# Fitting a nanobody to the twinfilin ADF-H domain

Target, the ADF-H domain of Drosophila melanogaster twinfilin: EQLAKVFGKAKNGKFRVIKVSIENEQLSCGATAETKKDWERDYDKLIGPLLEKDVPCYILYRLDAKIPLGYSWLLISWTPDTASIRQKMVYASTKATLKTEFGSAYITEELHATTLDECTLEGYR

Starting nanobody: QLQLVESGGGLVQAGGSMRLSCAASRNAGDYIFGWHRQAPGKQRELVAKIYGDFIFYADSVKGRFTISRDNTKNTVYLQMNSLKVEDTAVYYCAASPLGSLDEYWGQGTQVTVSS

Co-folded model of the target and the binder:
Amino acid sequence: EQLAKVFGKAKNGKFRVIKVSIENEQLSCGATAETKKDWERDYDKLIGPLLEKDVPCYILYRLDAKIPLGYSWLLISWTPDTASIRQKMVYASTKATLKTEFGSAYITEELHATTLDECTLEGYR
Amino acid sequence: QLQLVESGGGLVQAGGSMRLSCAASRNAGDYIFGWHRQAPGKQRELVAKIYGDFIFYADSVKGRFTISRDNTKNTVYLQMNSLKVEDTAVYYCAASPLGSLDEYWGQGTQVTVSS
């Protein structure tokens, strides 16, 4: 499956960030970007540009902290208030599936965001 | 106000190549530029984005499409190779300032890939 291959490449260091969307009731890879610098310097340059006004998504972002499986990851659930109620419910109910497909042990931090400010490095902290 | 004008679209056979251009009305050096597309009956989807050294691609176009920017001409390009019928869509250029979700959009250019 295309998403599983993307997740495998990401865990092997290929990607710093993965944008995941729901299309036809299935998880789909929306976009990826590679590592440029450390996780703090990449954060504001990679996350905000992937968000869309009124459209929810998930962001998987690799932190540089090591865990036994490799590196730890942040999961951001972007659910803007202006998204439709149906989209909000679909993304809320699908998060557990995403975590299982990516591997819950890799996800050490979670953030639920409804505003761009919450998705900045300062907002994360 | 920033204005964006796309050009370069048209009809091309599958397996062919085409380059789209997006001319910006002024220097927008710290803006994020991107290409989106919308096929008939489908929602608009991201194709590629560029911001400084950072480049993002949709998985469906990786390895086939290349986004680039010429700051001296205030122009962003999308080089599309190995085109498929599924790439048929109206392609839109978009730009936004870093830290903002407000976007400026072009009017779009039609790309039609025939078999």

The target site includes a helical stretch bearing D44, K45, L46, P49 and L50, a strand from C29 to A33, loop lysines K36, K37 and K53, and the nonpolar L51, W78 and L116. Both chains are numbered sequentially, not by an antibody scheme. All structures and outcomes here are computed, so real binding may differ.

## The CDR2 and CDR3 loops

Problem: Does D53W enhance predicted binding?

Solution: No, it reduces it. Neither version of this CDR2 loop is reliably placed on the target, so contacts cannot explain the loss. The starting nanobody remains the working design, which is replaced only when a step improves on it.

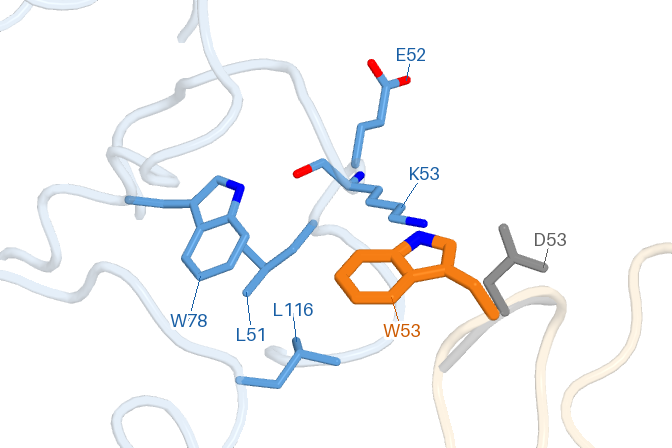
D53W near target L51, K53 and W78, with the old binder overlaid on the new pose, the old side chain gray, the new one orange and target residues blue. The close-ups each come from a single predicted structure, whose polar contacts are dashed; the text counts only contacts that most of the models share.

Problem: If the binder carried I55T, would it bind more strongly?

Solution: No, predicted binding stays about the same. The pose remains uncertain with the smaller, polar threonine, and the substitution is dropped.

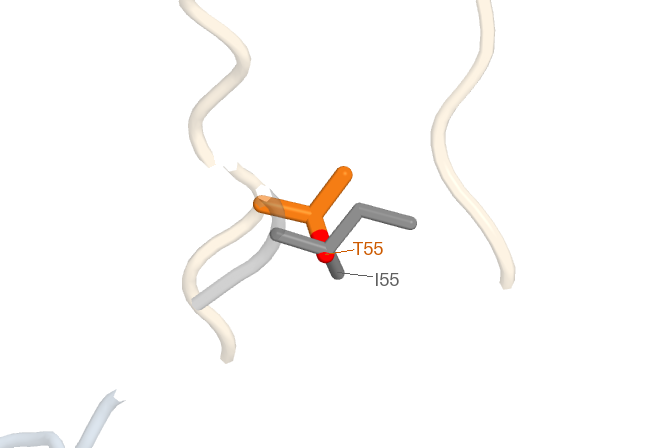
I55T, with no target residue near enough to draw.

Problem: How does G99V+L101E affect the bound state?

Solution: It is predicted to be destabilised. CDR3 loses a flexible glycine and gains a charge, but without a dependable pose the cause is unclear.

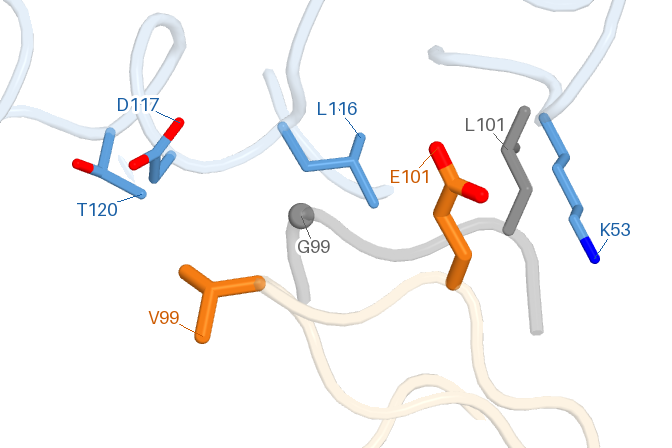
G99V+L101E near target K53, L116, D117 and T120, with the old binder overlaid.

Problem: Does D53Y+L101I enhance binding?

Solution: No, modelled binding declines. The binder still has no settled position, and the two effects cannot be separated.

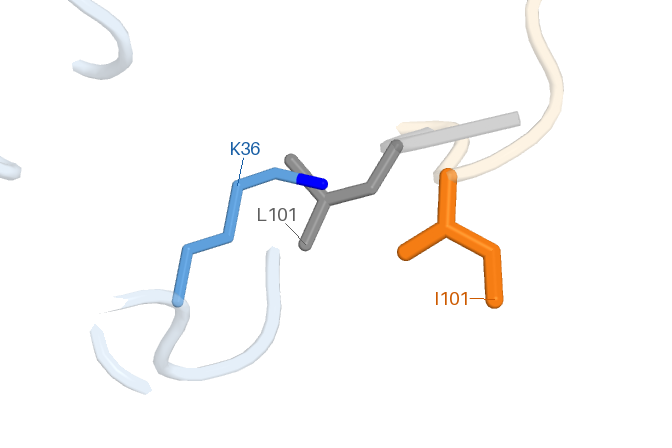
L101I near target K36, with the old binder overlaid.

Problem: Would L101F strengthen binding?

Solution: Yes, binding is predicted to strengthen. A defined pose emerges, with binder F101 against target L51, E52, K53, W78 and L116. The ring plausibly suits the nonpolar centre of this patch. L101F enters the working design.

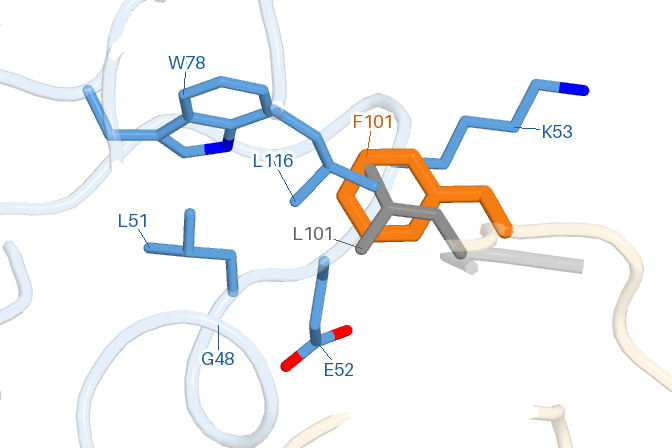
L101F among target L51, E52, K53, W78 and L116.

## Along the target's D44–L50 helix

Problem: What does G52D+L98Q do to the bound state?

Solution: It stabilises the modelled complex, and both substitutions are kept. Binder G52 had no lasting contact, whereas D52 forms a salt bridge with target K45. Binder L98 rested on target P49, while Q98 only grazes K45. The charge pair is a likely contributor, though it is not tested alone.

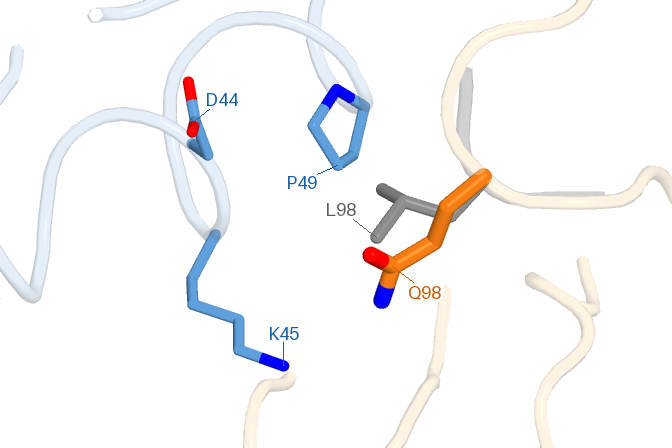
L98Q beside target D44, K45 and P49.

Problem: Does Y51L+F56I+G99Y+F101L enhance binding?

Solution: Yes, predicted binding improves greatly, and all four carry forward. Binder G99 merely brushed target L116, but Y99 lies against D44 and T120. The three smaller side chains keep part of their footprints: binder L51 on target K45, I56 on L46 and L50, and L101 on the W78 patch. Binder K49, D53 and F54 also gain packing. The loops may seat better together, but no single substitution can take the credit.

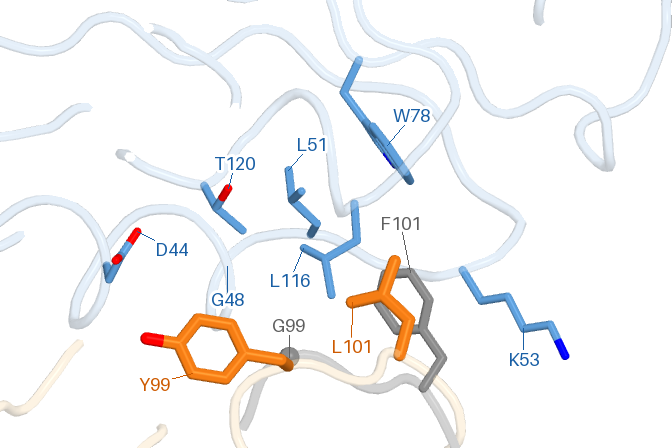
G99Y+F101L with target D44, L51, K53, W78, L116 and T120.

## CDR2 between target K36 and K45

Problem: If the binder carried A28I+I32V+F54G+Q98R, would it bind more strongly?

Solution: No, expected binding is about the same, so none is kept. Binder position 28 stays out of contact, and 32 still meets target P49. G54 gives up the ring's packing against target K36, D42, K45 and L46, and R98 loses glutamine's hydrogen bond to the target D44 backbone. A new salt bridge from binder D53 to target K37 may compensate.

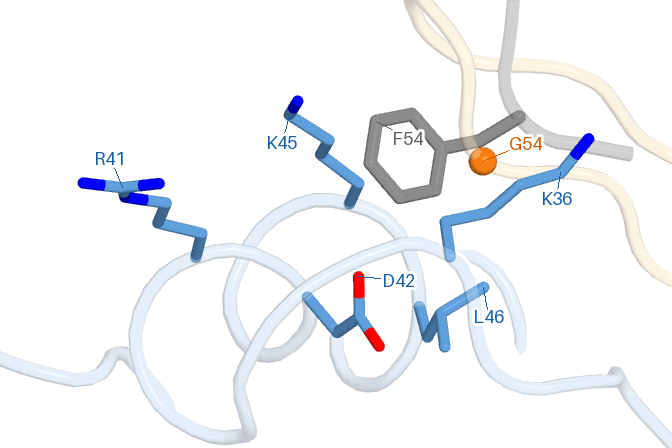
F54G beside target K36, D42, K45 and L46.

Problem: How would you characterise the impact of D53Q?

Solution: The computed bound state is destabilised. Binder D53 packs against target K36 and makes a backbone hydrogen bond with it, whereas Q53 only skims K36 and K37. The backbone bond between binder Y57 and target T32 also disappears. A short acid seems better suited to these lysines.

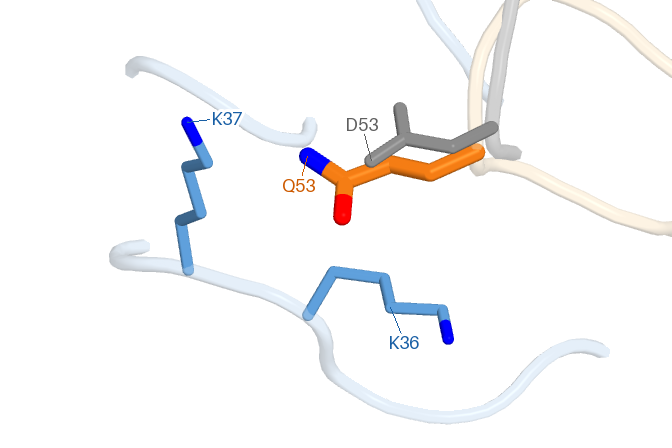
D53Q beside target K36 and K37.

Problem: Does F54S enhance binding?

Solution: No, predicted binding is essentially unaltered, and F54 stays. Serine keeps only the ring's packing on target K45, while binder K62 trades a hydrogen bond to target T32 for a salt bridge with E34. The ring appears dispensable despite its broad contact.

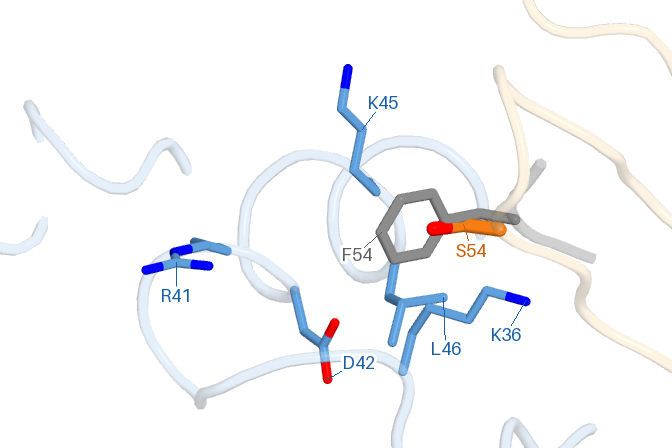
F54S beside target K36, D42, K45 and L46.

Problem: Would L51W+S100E strengthen binding?

Solution: No, it is predicted to weaken sharply. Binder L51 touched only target K45, while W51 also reaches L46 and P49 and bonds to the K45 backbone. Yet binder K49, D53 and F54 lose packing, suggesting that the bulky ring displaces its neighbours. E100, like serine, hardly meets target L116, although its charge could also matter.

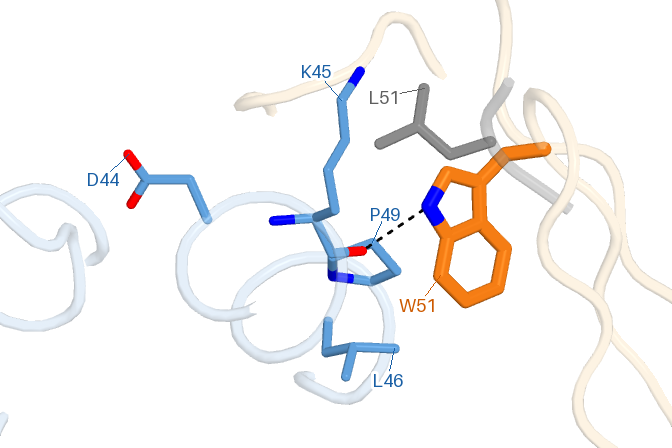
L51W against target D44, K45, L46 and P49.

## The loops around target D44 and K45

Problem: How does F54G+Q98E affect the bound state?

Solution: The modelled complex is strongly destabilised. Binder position 98 exchanges its bond to the target D44 backbone for a salt bridge with K45, G54 scarcely reaches target K36, and binder I32, L51 and D53 lose packing. F54G was tolerated in another combination, so suspicion falls on E98 or on the pairing.

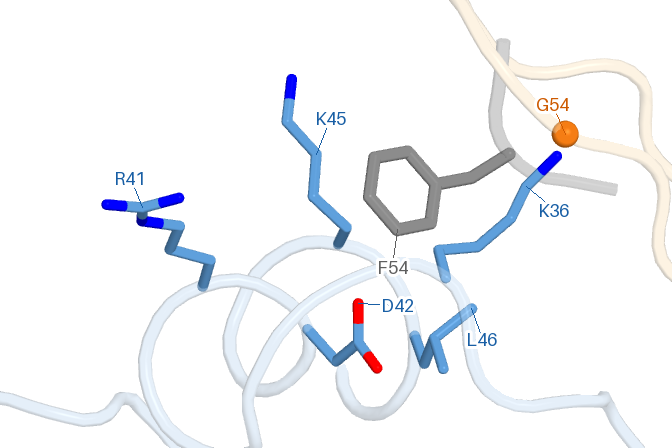
F54G near target K36, R41, D42, K45 and L46.

Problem: Does F33M+F54S enhance binding?

Solution: Yes, predicted binding improves slightly, and both join the working design. Binder S54 makes only glancing contact where the ring packed. Because F54S alone was neutral, the small gain points to F33M. Neither F33 nor M33 steadily touches the target, so any effect is presumably indirect.

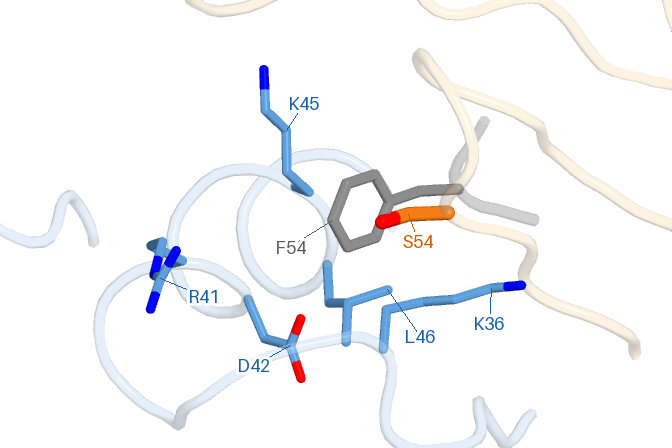
F54S near target K36, R41, D42, K45 and L46.

Problem: If the binder carried L51V+D52Y+A58S+Y99R, would it bind more strongly?

Solution: No, expected binding becomes far weaker. Binder Y52 loses aspartate's salt bridge to target K45, and R99 replaces tyrosine's hydrogen bond to target D44 and packing on D44 and T120 with a D44 salt bridge. V51 adds contact with target P49, while position 58 remains peripheral. Losses at 52 and 99 are plausible causes, but neither is isolated.

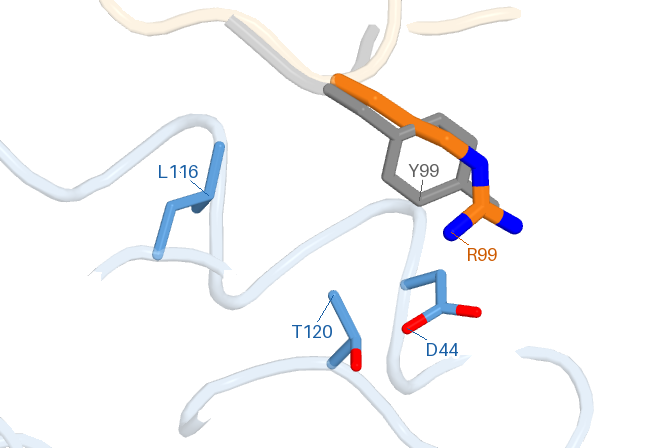
Y99R beside target D44, L116 and T120.

Problem: What does D52G+Q98E do to the bound state?

Solution: Its predicted stability hardly changes, so the pair is dropped. The salt bridge to target K45 passes from binder D52 to E98, and binder D53 gains one with target K37. E98 fared badly alongside D52 and G54, which suggests that K45 may benefit from an acid at only one of positions 52 and 98.

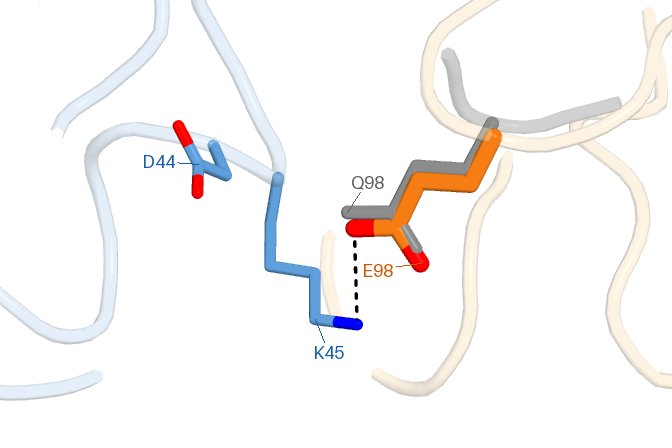
Q98E beside target D44 and K45.

Problem: Does S54I enhance binding?

Solution: No, modelled binding falls steeply. Isoleucine presses on target K36 and K45, which serine only brushed, but binder L51 and I56 lose helix contacts and Y57 loses its bond to target T32. Binder E45 and E103 also approach target acids. Since the larger phenylalanine was tolerated, branching near the backbone may be the difficulty.

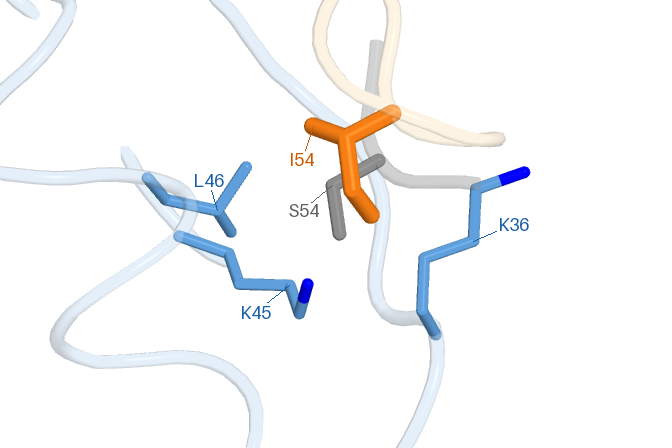
S54I beside target K36, K45 and L46.

## The whole interface

The best design is the one produced by F33M+F54S: QLQLVESGGGLVQAGGSMRLSCAASRNAGDYIMGWHRQAPGKQRELVAKILDDSIIYADSVKGRFTISRDNTKNTVYLQMNSLKVEDTAVYYCAASPQYSLDEYWGQGTQVTVSS

It carries F33M+Y51L+G52D+F54S+F56I+L98Q+G99Y, with position 101 back to leucine. Its predicted binding is far better than the start's, and its interface is modelled with confidence.

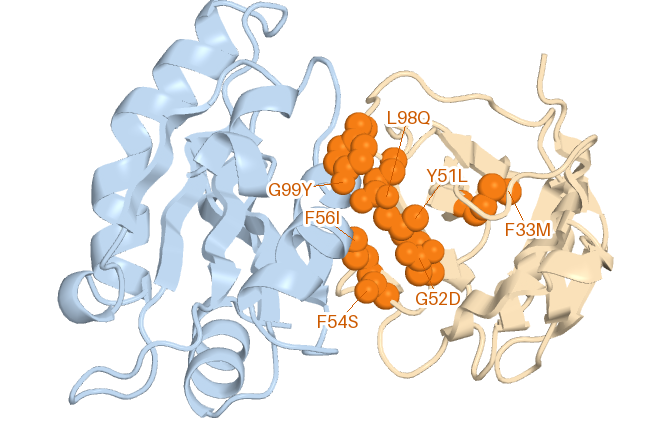
The final complex, with the target pale blue, the binder pale orange and side chains that differ from the start as orange spheres.

Along the target helix, the predictions favour medium-sized aliphatic side chains: binder I32 on target P49, L51 on K45, and I56 on L46, P49 and L50. Polar partners complete this face, with binder D52 pairing with target K45, Q98 and Y99 hydrogen bonding to D44, and K49 bonding to the P49 backbone.

Beyond the helix, they favour leucine or phenylalanine at binder position 101 for the target's W78 patch, depending on the surrounding loops. Binder D102 pairs with target K53, D53 holds K36, and Y57 and D59 make backbone bonds to the target strand at T32 and G30.

The predictions argue against replacing binder D53 or putting isoleucine at 54, where serine suffices. Less certainly, because they came in combinations, they disfavour tryptophan at 51, arginine at 99, and acids at both 52 and 98. An added contact is a poor bargain when neighbouring residues lose theirs.